Mutating a minibinder against a putative nucleotidyltransferase

The target was a putative nucleotidyltransferase from Desulfobacterales: MLDIFRKNGQKHGQEQEKRKPGSNMGNMDEKIKNYFQHREEVASVYLFGSRAAGRQMAASDVDIAVLLHYKYLASANALQEKYLVELGRILKKDIHPVMMNHAGEILLKQILSKGRRLLVRDSYFDSYFTMIAVSRIADFNYYLKQMQDGMKQKILES

The starting binder had this sequence: MEEEIIEILQKMKEMNNPQVVKAFMKEIAKLMKKSNLSKEEKAEFLDEMADILLELLDEEDEEDEEEARRRRR

Predicted structure:
């Protein structure tokens, strides 16, 4: 019965295959994966923004989202700076690293809805975080809609 | 246990309401805590639930954007 859901969902972890991107996208993907693959603080890495959508220009920033295991959270700012400098040097591009543990609902939705998983080192934690994040996005959207409807009501009554 | 989870997932796909789907996600999470599913199996179910809800939220945004466009015209 898990087979029914596998047909509709994406597999996560090391077996997930991406459609073959252009050679530059594949090369950059491998450099990013190699950088993160042995870092014990990293649960998963996503590519998002214009490069994930294939709209990139050569000078575009590389938007990278990193999910840390909770025990490394106190180091998140230092790690973000480390990734910025070290990956920027490796890729020879401006890097925009985002720590998903700190990201708000709008940014999480961009990452999860429009981005792609590039590396998953801990599939259970990544999937669990994702489930909680989408629940937060749903709550945020619901409250925004309630506020918008309330403002609309006041305008119509005036 | 797995059959209960699958039935609830199918109900989630039939519901077109993100808040109802979110409530079912919480119920499935409770079932998985009691289960002896592997971490890999749990990850697959968690991802399936997240995908269902995220698709509904994306559809909701597209409908809101279309409505806003029509009102500007």
């Amino acid at each position: 019965m898990l087979d029914i859901f596998r047909k509709n969902g994406q597999k996560h972890g090391q077996e997930q295959e991406k459609r073959k991107p252009g050679s530059n996208m594949g090369n950059m993907d491998e450099k990013i994966k190699n950088y993160f693959q042995h870092r014990e603080e990293v649960a998963s890495v996503y590519l998002f923004g214009s490069r994930a959508a294939g709209r990139q220009m050569a000078a575009s920033d590389v938007d990278i989202a990193v999910l840390l295991h909770y025990k490394y959270l106190a180091s998140a700012n230092a790690l973000q700076e480390k990734y910025l400098v070290e990956l920027g040097r490796i890729l020879k591009k401006d890097i925009h690293p985002v720590m998903m543990n700190h990201a708000g609902e709008i940014l999480l939705k961009q990452i999860l809805s429009k981005g792609r998983r590039l590396l998953v080192r801990d599939s259970y934690f990544d999937s669990y975080f994702t489930m909680i994040a989408v629940s937060r996005i749903a709550d945020f959207n619901y409250y925004l809609k309630q506020m918008q409807d309330g403002m609309k009501q006041k305008i119509l009554e005036s | 246990m797995e059959e209960e989870i699958i039935e609830i997932l199918q109900k989630m796909k039939e519901m077109n309401n993100p808040q109802v789907v979110k409530a079912f996600m919480k119920e499935i999470a409770k079932l998985m805590k009691k289960s002896n599913l592997s971490k890999e199996e749990k990850a697959e179910f968690l991802d399936e639930m997240a995908d269902i809800l995220l698709e509904l939220l994306d559809e909701e945004d597209e409908e809101d954007e279309e409505e806003a466009r029509r009102r500007r015209r």

All structures and outcomes here were computed, and none was confirmed by experiment.

The first variant was K42Y+E48V+R71V. In the starting binder, which served as parent, K42 lay against target Y124, E48 against target F5, and R71 near the like-charged target K152. Bearing these mutations, the binder was predicted to bind far less strongly. Y42 and V48 kept their partners and V71 had none, but binder A43, L46 and A50 lost packing on target S123, Y124 and T130, respectively. Losses at unmutated positions may have outweighed any relief of charge repulsion.

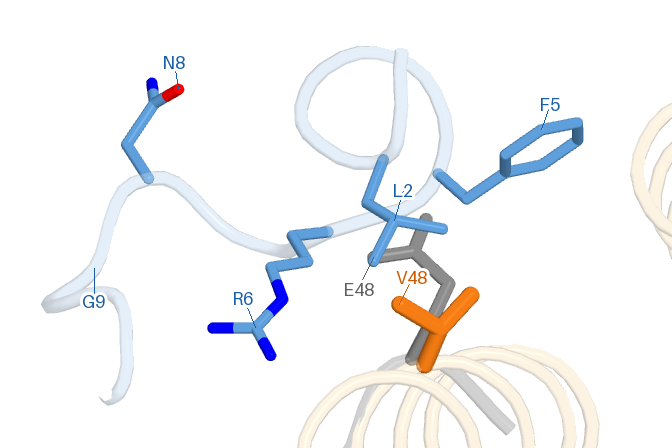
E48V near target L2, F5 and R6, with the old side chain gray, the new one orange and target residues blue. Each close-up shows one of several predicted models, with close polar atoms joined by dashes; the discussion ignores those that don't recur across predictions.

Next came Q19Y+K22I+M25E+D47M. Binder Q19 touched target Y142, K22 formed a salt bridge with target D139, and M25 rested on target M131. D47 paired with target R117 and hydrogen-bonded to H12 and S127. The predicted effect on binding was strongly unfavorable. Y19 and M47 found packing partners, but I22 and E25 only grazed the target. Both salt bridges were gone, and the new packing probably could not compensate.

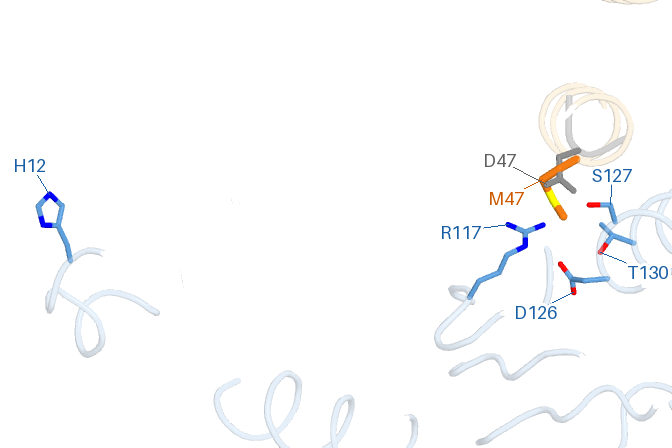
D47M among target H12, R117, D126, S127 and T130.

In Q10W+L46E+L53W, binder Q10 had only brushed target F5, whereas L46 had nestled among target Y124, S127, Y128 and M131, and L53 against V134 and A138. Here predicted binding fell sharply. No reliable bound arrangement emerged, leaving no new contacts to read. Burying a carboxylate among aromatic rings is costly, and tryptophan may have been too bulky at position 53.

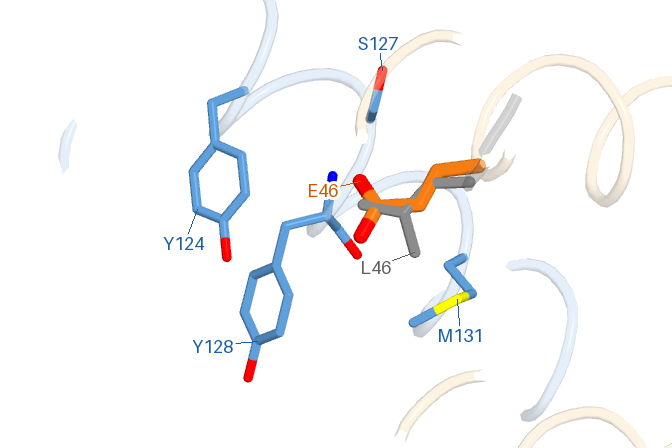
L46E beside target Y124, S127, Y128 and M131.

I6F+K42M+L46A+E48D revisited L46 and also replaced binder I6, K42 and E48, which touched target M1, Y124 and F5, respectively. Placed in the parent, this set seemed highly unfavorable to predicted binding. F6 moved to target I4, M42 stayed on Y124, and D48 had no lasting partner. A46 reached neither target tyrosine, and binder A50 lost target T130. Alanine plausibly left the aromatic patch underfilled.

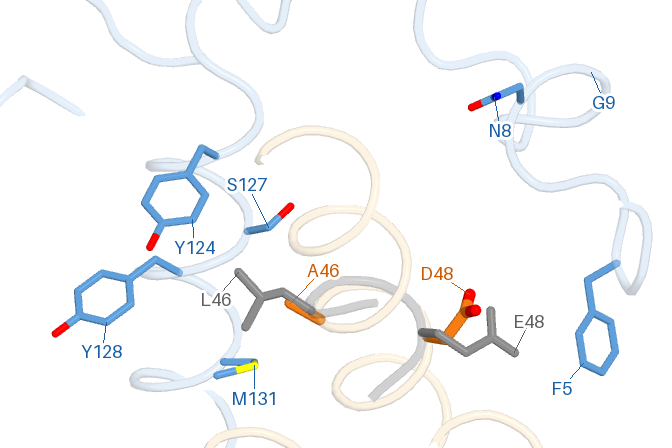
L46A and E48D, with target F5, Y124, Y128 and M131.

I6Y+Q19K+L57D+D58S changed binder I6 and Q19, which lay on target M1 and Y142, along with L57, which covered target I137 and A138, and D58, which hydrogen-bonded to target S113. With these mutations, modelled binding was much weaker. The binder could not be placed with confidence. Aspartate at 57 was a likely contributor, since a nonpolar surface offers nothing to replace the water around a charge.

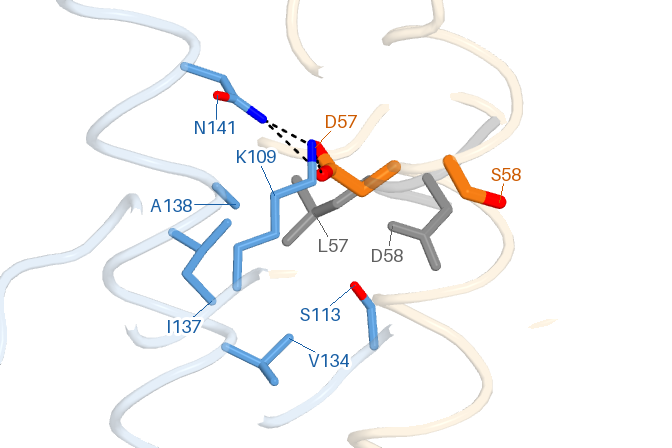
L57D and D58S near target K109, S113, I137 and A138.

In Q19K+E48V+A50Q+L53S, the original residues touched target Y142, F5, T130 and the V134/A138 pair, in that order. The computed effect was a large loss of binding. The complex was too uncertain to inspect. Glutamine may have crowded the space that alanine fitted, while serine would have offered the nonpolar pair little cover.

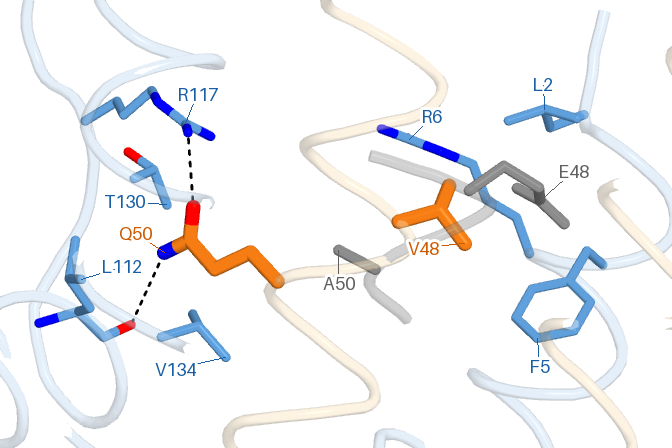
A50Q and E48V, with target F5, L112, T130 and V134.

K13S altered a single residue in the binder's first helix, a lysine that leaned on target F5. Here predicted binding rose, and the variant became the parent. S13 merely skimmed target K7, while binder K22 gained packing on target A138. The benefit belonged to this mutation, but the contacts did not clearly explain it; a shorter side chain may have let the binder settle differently.

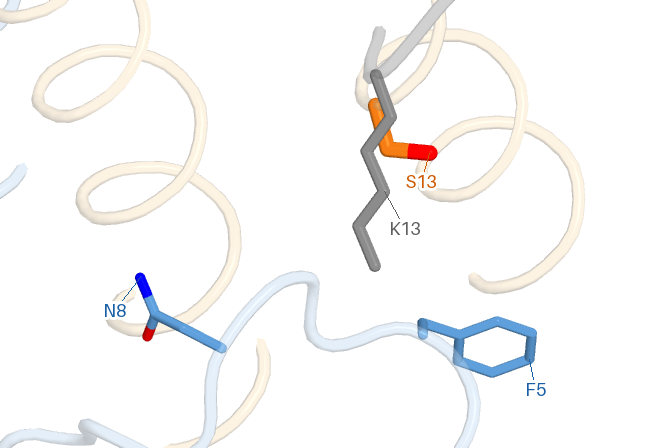
K13S near target F5 and N8.

K22T+A43F+F45Y+L46T followed. Binder K22 paired with target D139, A43 sat against target S123 with a backbone hydrogen bond to S127, F45 touched target L2, and L46 occupied the aromatic patch. In the parent, these mutations appeared very damaging to predicted binding. F43 reached target R117, V120, S123 and D126, but the binder shifted. T22 lost the salt bridge, Y45 had no stable partner, T46 missed both tyrosines, and binder D47 lost its bond to target S127. A large ring at a close approach may have displaced the helix.

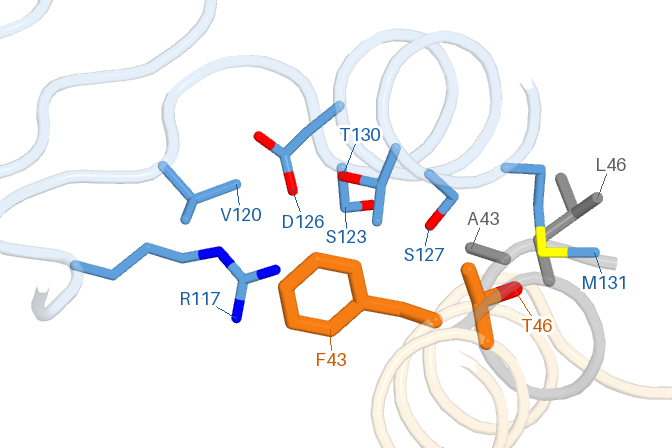
A43F and L46T among target R117, S123, S127 and M131.

R73N replaced the binder's terminal arginine, which had no persistent target contact. Carrying it, the binder was predicted to bind about as strongly as before, and the parent was retained. N73 was equally unengaged, consistent with a tail lying outside the interface.

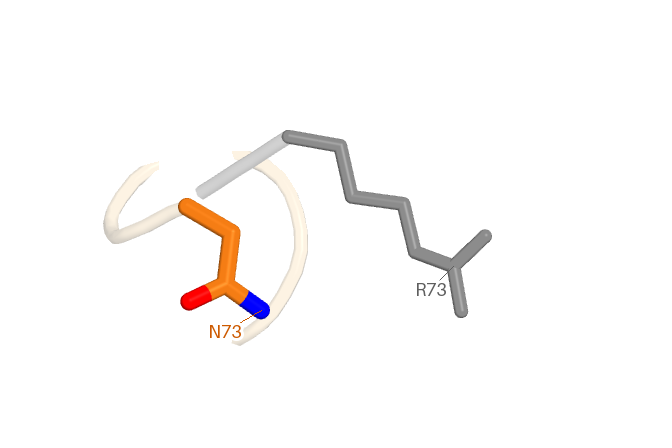
R73N, with the old binder laid onto the new pose and no target residue close enough to draw.

A43I+D47E+E48R+L54I lay entirely in the binder's third helix. A43 adjoined target S123 and S127, D47 bonded to target R117 and S127, E48 now paired with target K11, and L54 contacted target L112, S113 and V134. The effect on computed binding was severely unfavorable. No dependable pose was found. Arginine at 48 would have faced a like charge, and isoleucine, branched near the backbone, may have fitted poorly at 43 or 54.

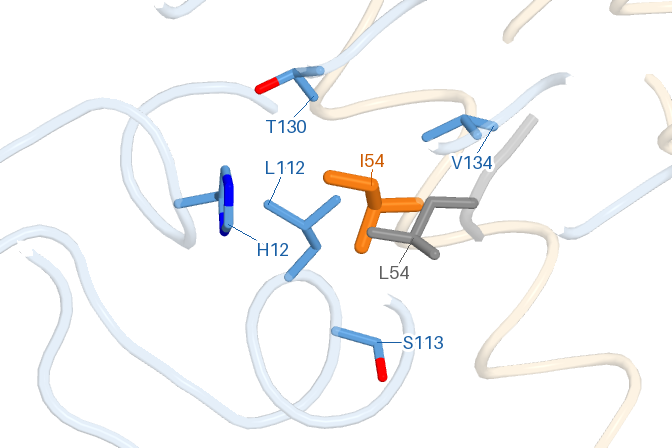
L54I near target L112, S113, T130 and V134.

Q19W+M25I+D64Y replaced binder residues that packed against target Y142, packed against M131 and formed a salt bridge with K145, respectively. Here modelled binding dropped steeply. The binder's placement was unresolved, so the cause remained uncertain. Tyrosine could not preserve the charge pair, and isoleucine lacked methionine's flexible reach.

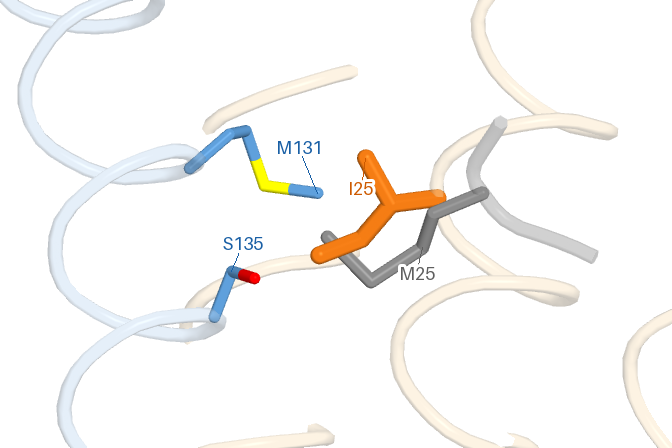
M25I beside target M131 and S135.

In E44L+L53I+D64L, binder E44 had touched target L2, L53 had spanned target V134 and A138, and D64 had paired with target K145. This combination seemed unfavorable to predicted binding, though less so than the earlier losses. L44 made no regular contact, I53 kept only V134, and L64 just grazed target Q148. Binder E67 gained a salt bridge with target K152, apparently too little to offset the lost charge pair and packing.

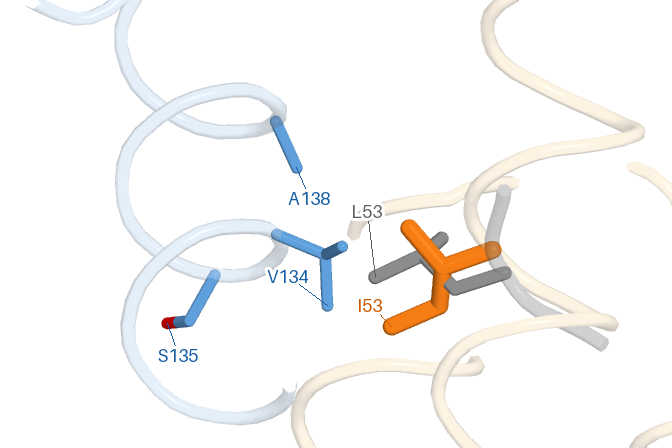
L53I against target V134, S135 and A138.

K22M+L53I+L57K+E59D changed binder K22, the partner of target D139, both leucines covering target V134, I137 and A138, and the unengaged E59. So mutated, the binder was expected to bind far more weakly. There was no trustworthy pose. Like aspartate earlier, lysine at 57 would have brought a charge to a nonpolar surface, while methionine at 22 removed one that had a partner.

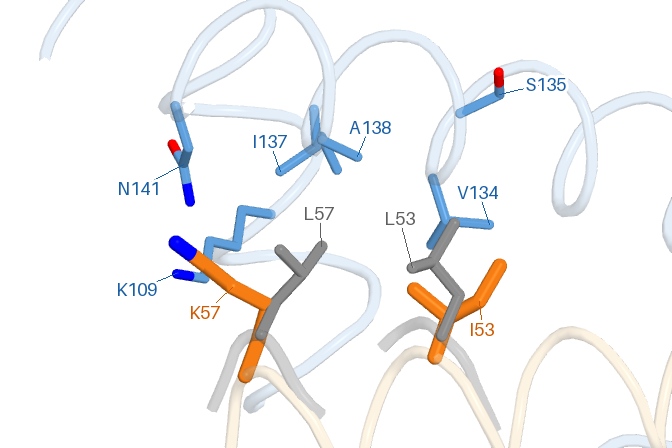
L57K and L53I near target V134, I137 and A138, with the variant laid onto the earlier design's pose.

In Q19M+L46F+D47Q+R72F, binder Q19 had lain on target Y142, L46 in the aromatic patch, and D47 against target R117 and S127, while R72 had been free of the target. The predicted effect was favorable, and this variant became the parent. M19 stayed on Y142, F46 kept all of leucine's partners, Q47 hydrogen-bonded to R117, and F72 remained unengaged. Binder L54 and D58 both gained contact with target K109, the latter through a salt bridge. Phenylalanine may have filled the patch more fully, though no mutation could be credited alone.

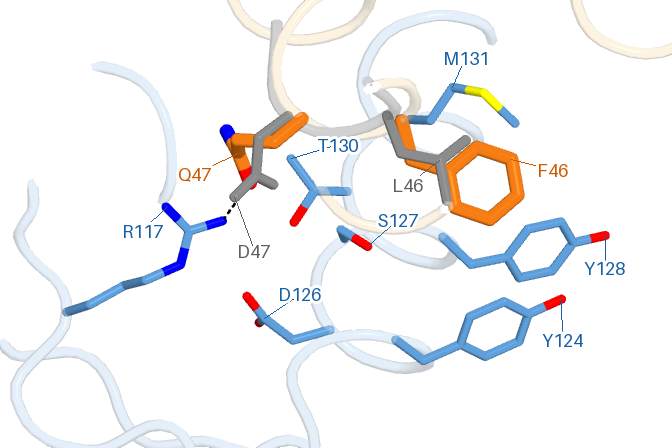
L46F and D47Q among target R117, Y124, S127, Y128 and M131.

K42A+F46W+A50F replaced binder K42 on target Y124, the new F46 in the aromatic patch, and A50 on target T130 and M131. Here computed binding declined greatly. No convincing complex formed in the model. Enlarging side chains on successive helical turns may have overfilled the space, and alanine at 42 would have covered less of Y124.

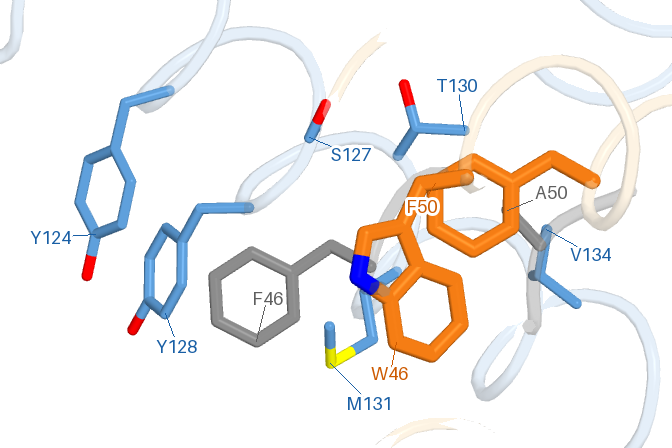
A50F and F46W near target Y124, Y128, T130 and M131.

A29L+E60Q+E62A involved binder residues with little part in the interface: A29 and E62 had no consistent contacts, and E60 scarcely reached target N141. Added to the parent, the set appeared favorable to predicted binding, and it was carried forward. L29 now packed on target M131, whereas Q60 and A62 had no steady partners. Extending the nonpolar cover of M131 was a plausible reason, although removing two negative charges could also have mattered.

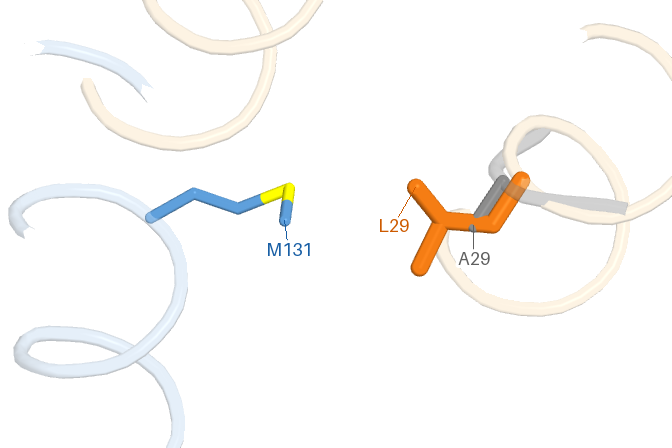
A29L beside target M131.

L54M exchanged a binder leucine that lay against target K109, L112 and V134. With methionine there, predicted binding strength was essentially unchanged, and the parent stayed. M54 kept those partners and added target S113. The site apparently accepted either flexible nonpolar side chain, and the extra contact brought no evident benefit.

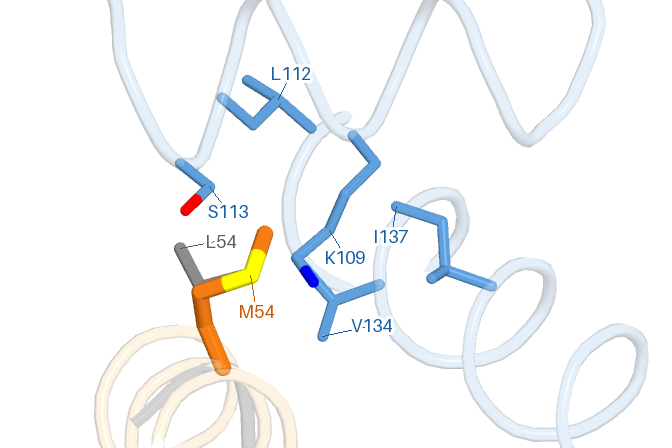
L54M near target K109, L112, S113 and V134, with the old binder laid onto the new pose.

In N16D+K39P+Q47D+D61E, binder N16 had been an unengaged loop residue, K39 had rested on target Y124, Q47 had hydrogen-bonded to target R117, and D61 had paired with target K109. The computed effect was neutral, so the variant was not adopted. D16 stayed unengaged, P39 and E61 kept their partners, and D47 restored the salt bridge with R117 and the hydrogen bond to target S127. Aspartate and glutamine both seemed workable at 47, suggesting that D47Q had not driven the earlier gain.

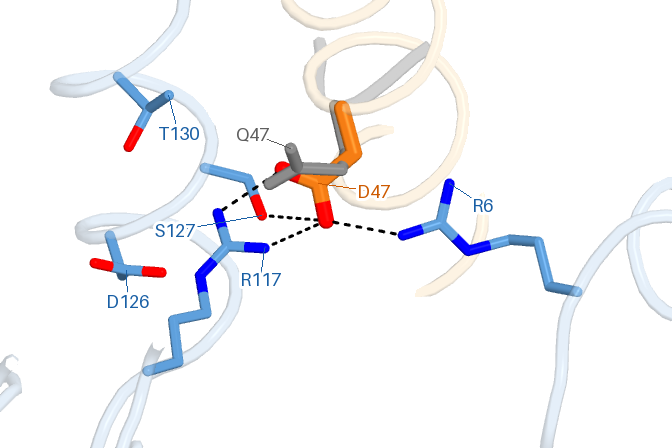
Q47D near target R117, D126, S127 and T130.

The best design carried K13S+Q19M+A29L+L46F+D47Q+E60Q+E62A+R72F. It had a confidently modelled interface and was predicted to bind far better than the starting binder.

Its sequence was: MEEEIIEILQKMSEMNNPMVVKAFMKEILKLMKKSNLSKEEKAEFFQEMADILLELLDEQDAEDEEEARRRFR

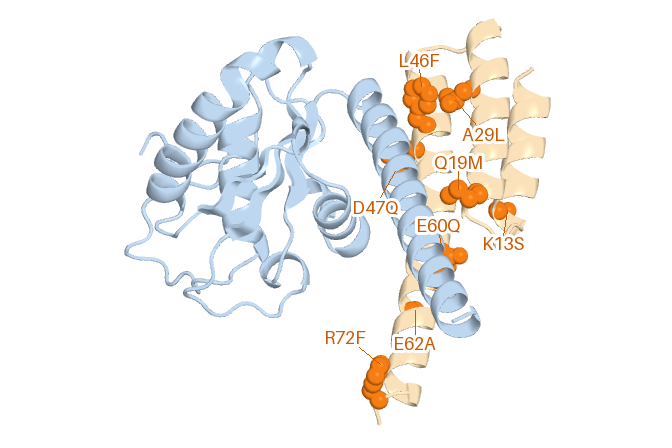
The whole final complex, with the target pale blue, the binder pale orange and side chains that differ from the start as orange spheres.

For this target, the predictions favored a closely fitted nonpolar face on the binder's third helix. F46 occupied the patch of target Y124, Y128 and M131, flanked by small alanines at 43 and 50. Binder L53, L54 and L57 covered target L112, V134, I137 and A138, with methionine also tolerated at 54. From the second helix, M25 and L29 covered target M131, and M19 lay on target A138 and Y142.

Around this face, the predictions favored complementary polar groups: binder K22 for target D139, glutamine or aspartate at 47 for target R117, and acidic residues at 58 and 61 for target K109. Serine was preferred to lysine at binder position 13.

They disfavored variants with charges at binder positions 46 or 57, small residues or tryptophan at 46, larger residues at 43 or 50, or replacements for K22 or L53. Most of those mutations came in groups, so the individual preferences remained inferences.